# Mutating a nanobody against a plasmid stabilization protein

The target is a plasmid stabilization protein from Bacteroidota: MNFETSRQFDKMIFKIKDQSVKIRLKKIILRIAEAKNLNEIPNLTPIVGHPNYYRIKFGDYRVGISLEEDTIWFLYFGKRDESTYKKFP

The starting binder is a nanobody, numbered sequentially along its chain: EVQLVESGGGLVQAGGSLRLSCAASGSISNFEAMGWYRQAPGKQRVVVASITSGGTTSYSNSVKGRFTISRDNAKNTVYLQMNSLKPEDTAVYYCWLRLVFRPSYWGQGTQVTVSS

A model of the two together, with the target as the first chain:
């Protein structure tokens, strides 16, 4: 699938210092880019009340995405309990 | 740093073919994807095709079956074979490179004009 990253997502991931988190996130992004559809993505759940918006969970982290015209937009990255969750979607 | 240089654009009649090339200079060892965007006059830049570091290709619906993206692993070069060209394919075509944890790189673009 084609993918894009928002400026906000980029700012969030450029701050990551933990190499194990970087490695896992890179694998998630690549898996989405190589997938035929979202059904192939583990730990992915739709966001109630927000069509075409999804959350991917790994450890304490969450990745927020949307699907727009066959393109996946990476919109959010952060820890489960961070207040920035109020801004996503 | 990384520079992307596109080539192969030009004027072609409808039904014709073109092959675009994009050579990357510099270090791309940590790239996730390379590809092509296009921007028609007065329109937003949109994705055309991409190829992952693992070799998986993706296409927009408007070019499926007509365009083929490929990569030369030895030369850090991505290609776009454009067949059965239509006037609506007229645009500036931009090469694009995604690196993990760094901003994306863009080429300066190459003009493709398809006459009827």
């Amino acid at each position: 699938m084609n993918f894009e990253t928002s400026r906000q997502f980029d700012k969030m991931i450029f701050k990551i210092k933990d190499q194990s988190v970087k490695i896992r996130l890179k694998k998630i992004i690549l898996r989405i880019a190589e997938a035929k559809n979202l059904n192939e993505i583990p730990n992915l759940t739709p966001i109630v009340g927000h069509p075409n918006y999804y959350r991917i969970k790994f450890g304490d982290y969450r990745v927020g995405i949307s699907l727009e015209e066959d393109t996946i937009w990476f919109l959010y990255f952060g820890k489960r309990d961070e207040s920035t969750y109020k801004k996503f979607p | 740093e990384v520079q992307l240089v596109e080539s192969g654009g030009g004027l072609v009649q409808a039904g014709g073919s073109l092959r675009l090339s994009c050579a990357a200079s510099g270090s791309i060892s940590n790239f996730e994807a390379m590809g092509w965007y296009r921007q028609a006059p007065g329109k937003q830049r949109v994705v055309v095709a991409s190829i992952t570091s693992g070799g998986t290709t993706s296409y927009s619906n408007s070019v499926k079956g007509r365009f083929t993206i490929s990569r030369d692993n030895a030369k850090n070069t991505v290609y776009l074979q454009m067949n059965s060209l239509k006037p609506e394919d007229t645009a500036v075509y931009y090469c694009w490179l995604r690196l993990v944890f760094r901003p994306s790189y863009w080429g300066q673009g190459t003009q493709v004009t398809v006459s009827s």

Every structure and binding effect described here is computed, not measured.

## 1. Proline in place of Arg98

In the binder's CDR3, Arg98 touches the target's Phe3, hydrogen-bonds to Thr5 and forms a salt bridge with Asp10. Is predicted binding worse or better with proline?

Worse. The candidate has no reliable docking position, probably because proline offers neither arginine's reach nor its charge.

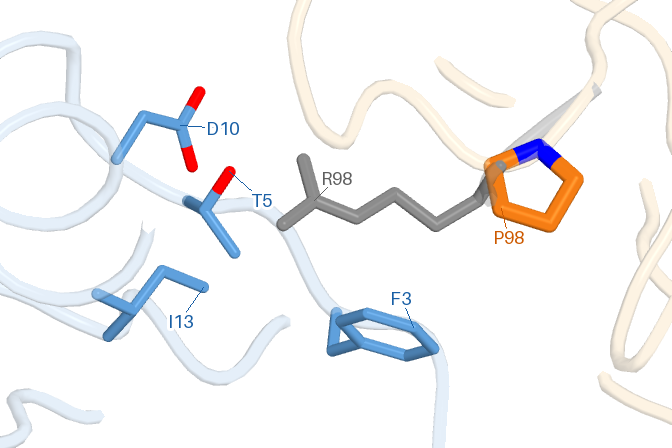
Proline (orange) replaces Arg98 (gray), overlaid on the earlier pose beside target Phe3, Thr5 and Asp10 (blue). These views use one predicted model apiece and draw its polar contacts as dashes; the description keeps to bonds found in a majority of the models.

## 2. Threonine in place of Phe101

Phe101, also in CDR3, rests against the target's Ile13 and Lys22. How does threonine alter modelled recognition?

Recognition worsens, and the binder's placement becomes uncertain. Threonine likely covers too little of this greasy surface.

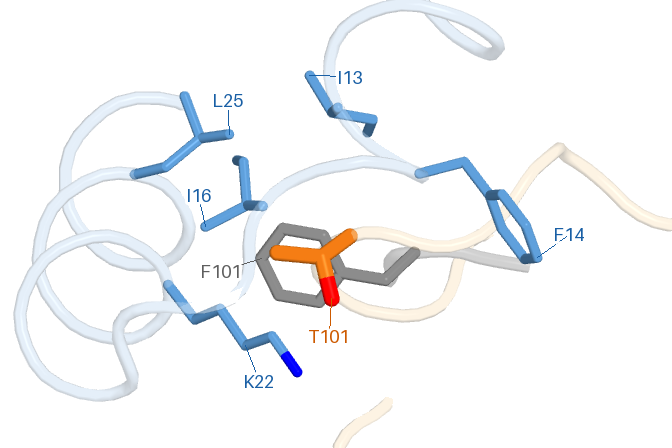
Threonine replacing Phe101, near target Ile13 and Lys22.

## 3. Proline in place of Thr52

CDR2's Thr52 touches the target's Leu30 and Ala33 and hydrogen-bonds to Glu34. Could you tell me whether proline improves predicted affinity?

No, it holds about steady, and the incumbent (the best design so far) stays. Proline touches Ala33 and Glu34 without the hydrogen bond. In possible compensation, the binder's Gly54 backbone bonds to Glu34 and its Glu32 meets Leu30.

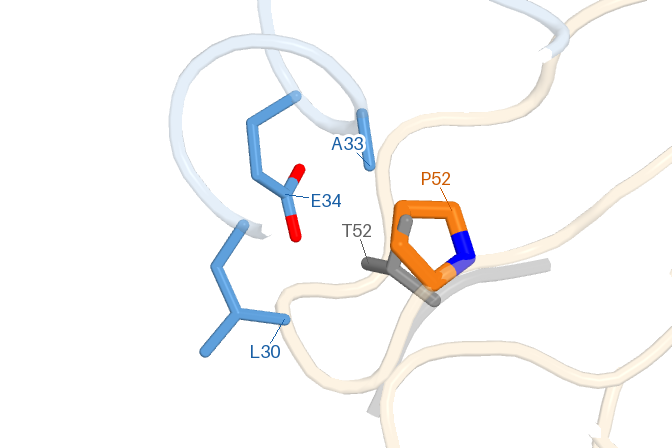
Proline replacing Thr52, near target Leu30, Ala33 and Glu34.

## 4. Tyrosine in place of Phe101

The incumbent's Phe101 lies against target Ile13 and Lys22. Is computed binding worse or better with tyrosine?

Worse, with no dependable binding arrangement. A ring alone seems insufficient: the added hydroxyl may be too bulky or polar here.

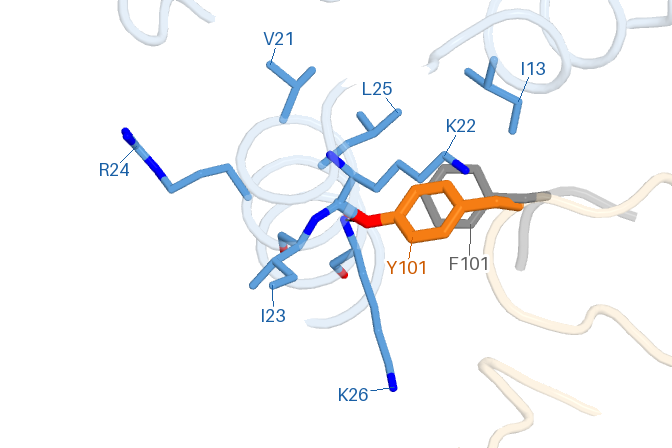
Tyrosine replacing Phe101, near target Ile13, Lys22 and Leu25.

## 5. Threonine in place of Val100

Val100 in CDR3 leans on the target's Lys26. What does threonine do to predicted recognition?

Recognition improves, making this candidate the incumbent. Threonine keeps the same contact, so the gain has no obvious structural explanation, though a hydroxyl may suit the charged neighbour.

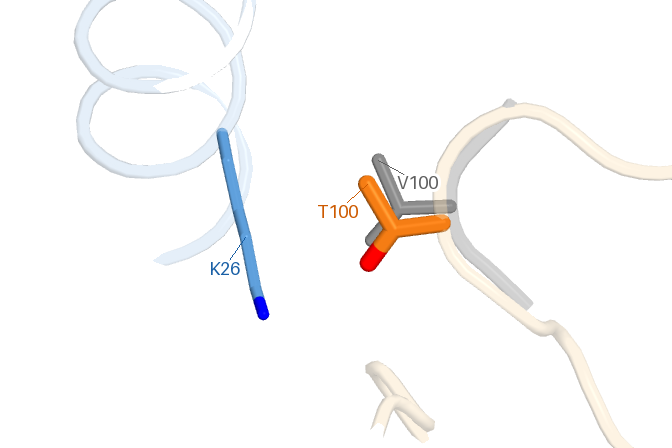
Threonine replacing Val100, near target Lys26.

## 6. Asparagine in place of Arg98

The binder's Arg98 links target Phe3, Thr5 and Asp10. Does asparagine raise the expected affinity?

No, it drops sharply, and the complex cannot be modelled with confidence. Asparagine can hydrogen-bond but, like proline, is short and neutral, suggesting that length and positive charge matter.

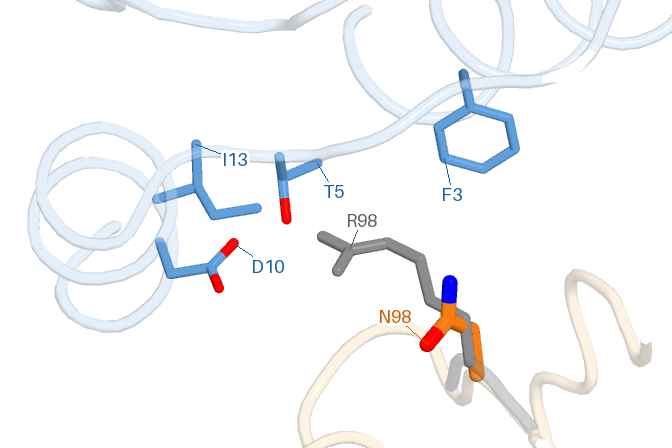
Asparagine replacing Arg98, overlaid on the earlier pose beside target Phe3, Thr5 and Asp10.

## 7. Asparagine in place of Phe101

In the current incumbent, Phe101 touches the target's Ile13, Lys22 and Lys26. Is modelled binding worse or better with asparagine?

Much worse, with no convincing placement. A small amide is probably a poor partner for isoleucine and the hydrocarbon stems of lysines.

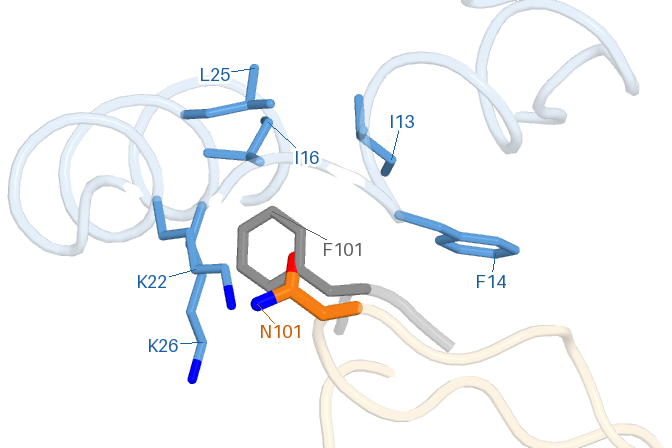
Asparagine replacing Phe101, overlaid on the earlier pose beside target Ile13, Lys22 and Lys26.

## 8. Aspartate in place of Thr52

The incumbent's Thr52 touches target Ala33 and hydrogen-bonds to Glu34. How does aspartate change predicted recognition?

Recognition worsens greatly, leaving the docking in doubt. Repulsion between aspartate and Glu34, both negative, is the likely cause.

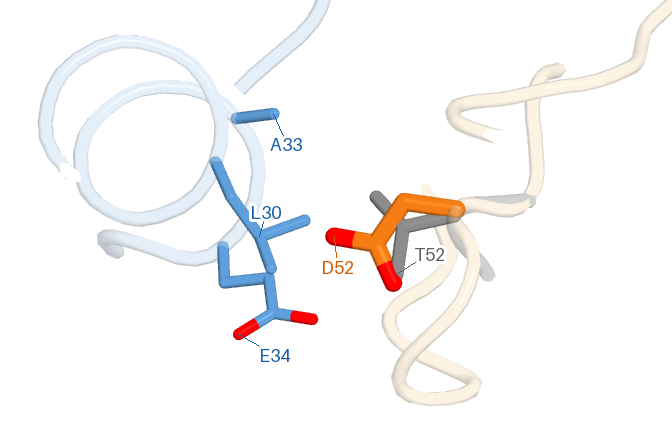
Aspartate replacing Thr52, overlaid on the earlier pose beside target Ala33 and Glu34.

## 9. Threonine in place of Ser58

CDR2's Ser58 nestles against the target's Met1 and Asn2, hydrogen-bonding to the Met1 backbone. Would threonine improve computed affinity?

No, it drops. Threonine retains only the Asn2 contact, and the binder's Ser50 loses its hydrogen bond to Asn2. The extra methyl may crowd the target's N-terminus.

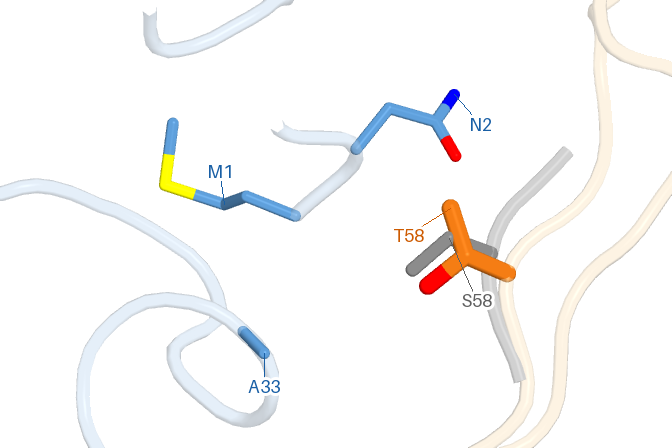
Threonine replacing Ser58, near target Met1 and Asn2.

## 10. Arginine in place of Ser53

Ser53 in CDR2 only grazes the target's Leu30. Is predicted binding worse or better with arginine?

Far worse, and no trustworthy pose emerges. Arginine may be too large, or its charge unwelcome near the target's Lys26.

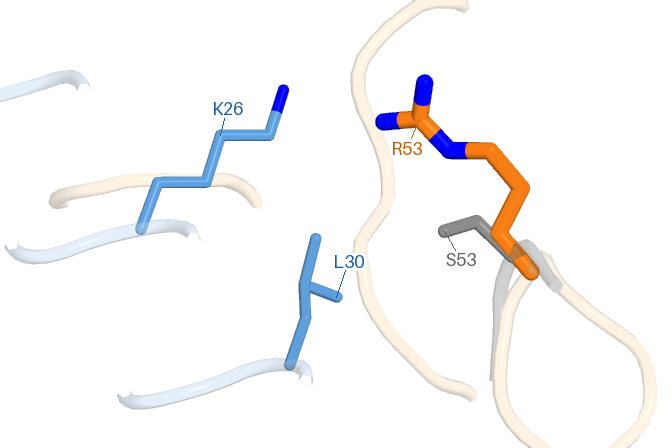
Arginine replacing Ser53, near target Lys26 and Leu30.

## 11. Aspartate in place of Glu32

CDR1's Glu32 just brushes the target's Ile29 and Leu30. How does aspartate affect modelled recognition?

Recognition improves greatly, and this candidate becomes the incumbent. Asp32 forms a salt bridge with Lys26 and sits against Leu30. The binder's Thr100 now hydrogen-bonds to Lys26, while its Ala33 and Trp96 reach target Phe3. The shorter side chain seems to allow a closer fit.

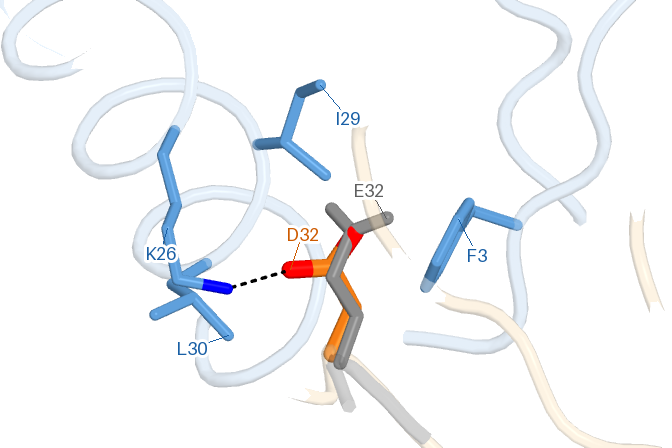
Aspartate replacing Glu32, near target Phe3, Lys26 and Leu30.

## 12. Serine in place of Asn30

The backbone of CDR1's Asn30 hydrogen-bonds to the target's Lys26. Can serine improve predicted affinity?

No, it falls. Serine also bonds to Lys26, but the binder's Trp96 loses touch with target Phe3, perhaps through a small shift in the fit.

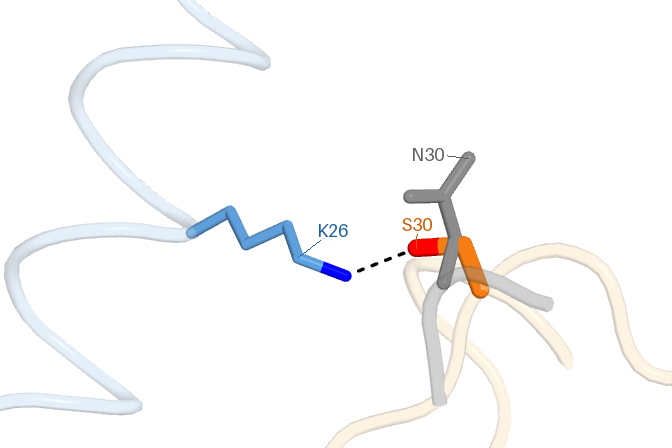
Serine replacing Asn30, near target Lys26.

## 13. Tryptophan in place of Tyr59

CDR2's Tyr59 makes only glancing contact with the target's Asn2. Is expected binding worse or better with tryptophan?

Neither; it is about the same, and the incumbent stays. Tryptophan is equally peripheral, so its larger ring probably adds nothing useful.

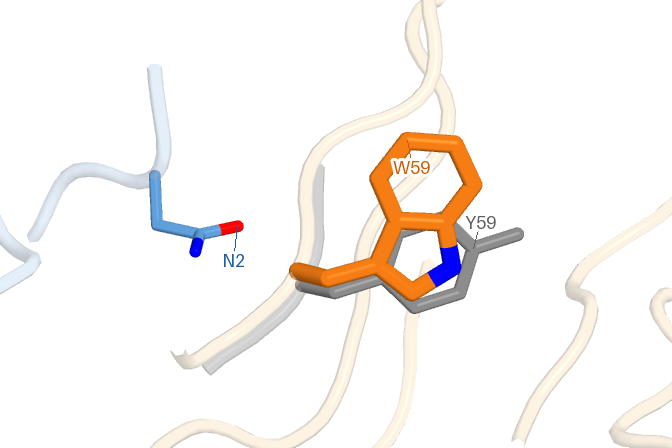
Tryptophan replacing Tyr59, near target Asn2.

## 14. Serine in place of Phe101

The binder's Phe101 still contacts target Ile13 and Lys22. How does serine alter computed recognition?

Recognition deteriorates badly, with no settled binding position. Every replacement tried here is more polar than phenylalanine and fares worse, pointing to a need for nonpolar bulk.

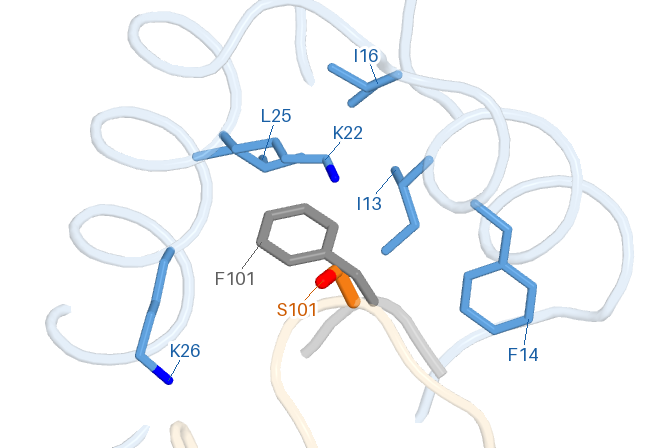
Serine replacing Phe101, overlaid on the earlier pose beside target Ile13 and Lys22.

## 15. Leucine in place of Asp32

The incumbent's Asp32 pairs with the target's Lys26 and touches Leu30. Could you tell me whether leucine improves predicted affinity?

Yes, it improves, and this candidate takes over, keeping Thr100. Leucine settles against the target's Phe3, Ile29 and Leu30. The binder's Thr52 trades Ala33 for Leu30, its Gly54 backbone bonds to Glu34, and its Phe101 reaches Leu25. Burying this hydrophobic patch apparently outweighs losing both the salt bridge and Thr100's hydrogen bond to Lys26.

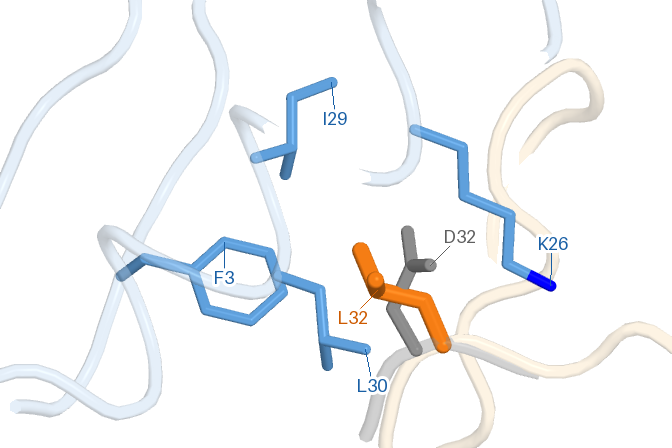
Leucine replacing Asp32, near target Phe3, Ile29 and Leu30.

## 16. Glycine in place of Ser53

The binder's Ser53 lightly touches target Leu30. Is modelled binding worse or better with glycine?

Worse. Glycine skims Leu30 and Glu34. The binder's Asn30 touches Lys26 but loses its backbone bond to it, while Thr52 leaves Leu30 and Arg98 leaves Phe3. Glycine may loosen a loop that serine steadies without crowding.

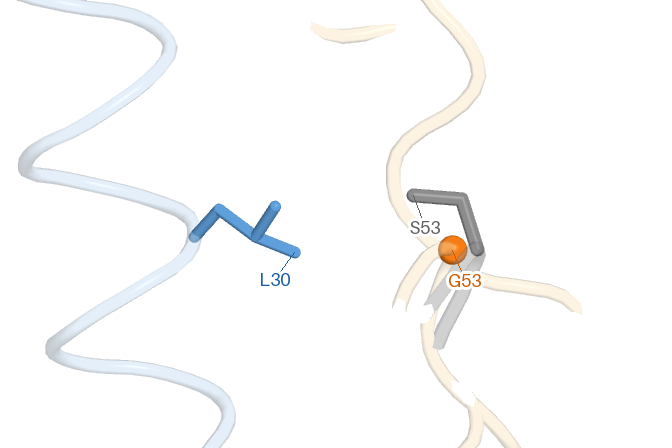
Glycine replacing Ser53, near target Leu30.

## 17. Isoleucine in place of Thr52

The incumbent's Thr52 now touches target Leu30 and hydrogen-bonds to Glu34. What happens to predicted recognition with isoleucine?

Recognition worsens. Isoleucine contacts Leu30, Ala33 and Glu34, but neither it nor the binder's Gly54 hydrogen-bonds to Glu34, and Arg98 loses target Phe3. The proline candidate had the Gly54 bond, which may explain why it held steady.

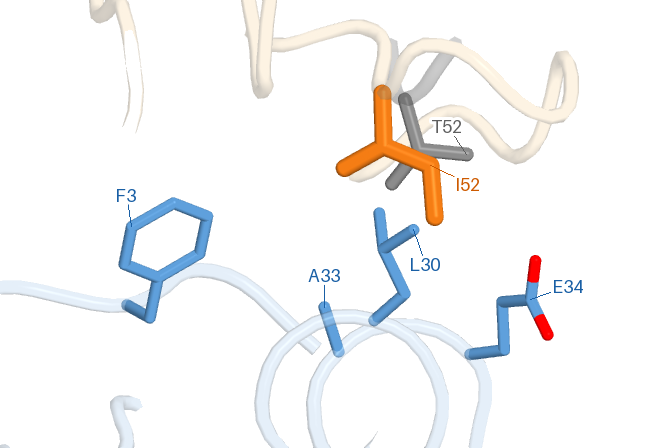
Isoleucine replacing Thr52, near target Leu30, Ala33 and Glu34.

## 18. Arginine in place of Thr56

CDR2's Thr56 rests on the target's Glu34. Does arginine increase computed affinity?

No, it drops. Arginine keeps that contact and hydrogen-bonds to the Glu34 backbone, though it forms no salt bridge. The contacts do not explain the decline.

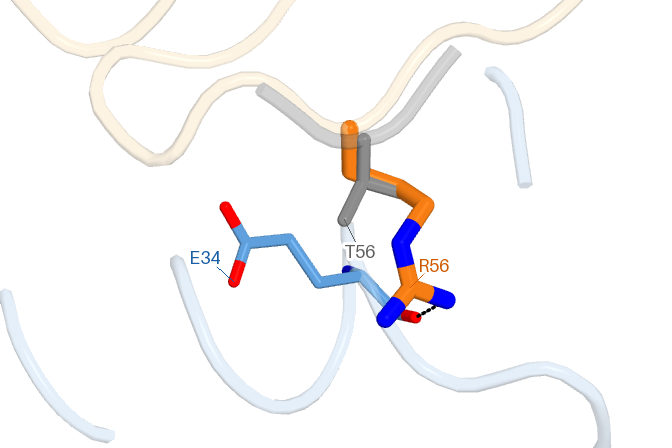
Arginine replacing Thr56, near target Glu34.

## What this target wants

The best design is candidate 15, with leucine in place of Glu32 and threonine in place of Val100. Its interface is confidently modelled, and it is predicted to bind far better than the starting nanobody.

Its sequence is: EVQLVESGGGLVQAGGSLRLSCAASGSISNFLAMGWYRQAPGKQRVVVASITSGGTTSYSNSVKGRFTISRDNAKNTVYLQMNSLKPEDTAVYYCWLRLTFRPSYWGQGTQVTVSS

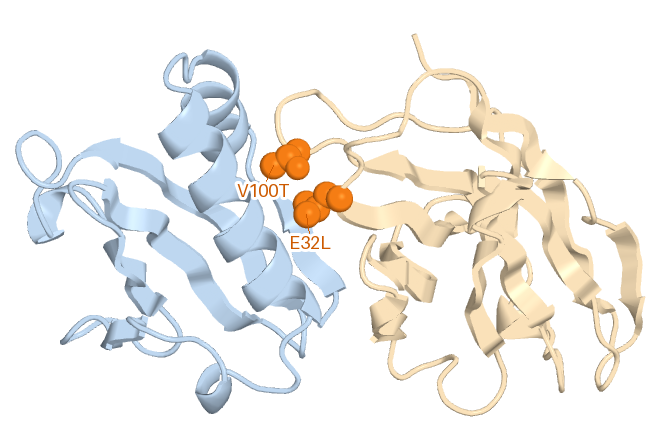
The whole final complex, with the target pale blue, the binder pale orange and the mutated side chains as orange spheres.

In CDR3, the predictions favor a long, positive arginine at 98 for the target's Phe3, Thr5 and Asp10, and a nonpolar phenylalanine at 101 for Ile13, Lys22, Leu25 and Lys26. In CDR1, they favor leucine at 32 against the hydrophobic Phe3, Ile29 and Leu30, with aspartate the runner-up. Beside the target's Lys26, they prefer the binder's Thr100 and Asn30.

CDR2 appears to need compact side chains and hydrogen bonds: Thr52 and the Gly54 backbone to target Glu34, Ser58 to Met1, and Ser50 to Asn2. The binder's Tyr37, which bonds to target Glu4, and Pro103, which touches Phe14, also contribute contacts but are untested.

The predictions argue against short, neutral residues at binder position 98, polar groups at 101, aspartate or isoleucine at 52, arginine at 53 or 56, glycine at 53, and even an extra methyl at 58.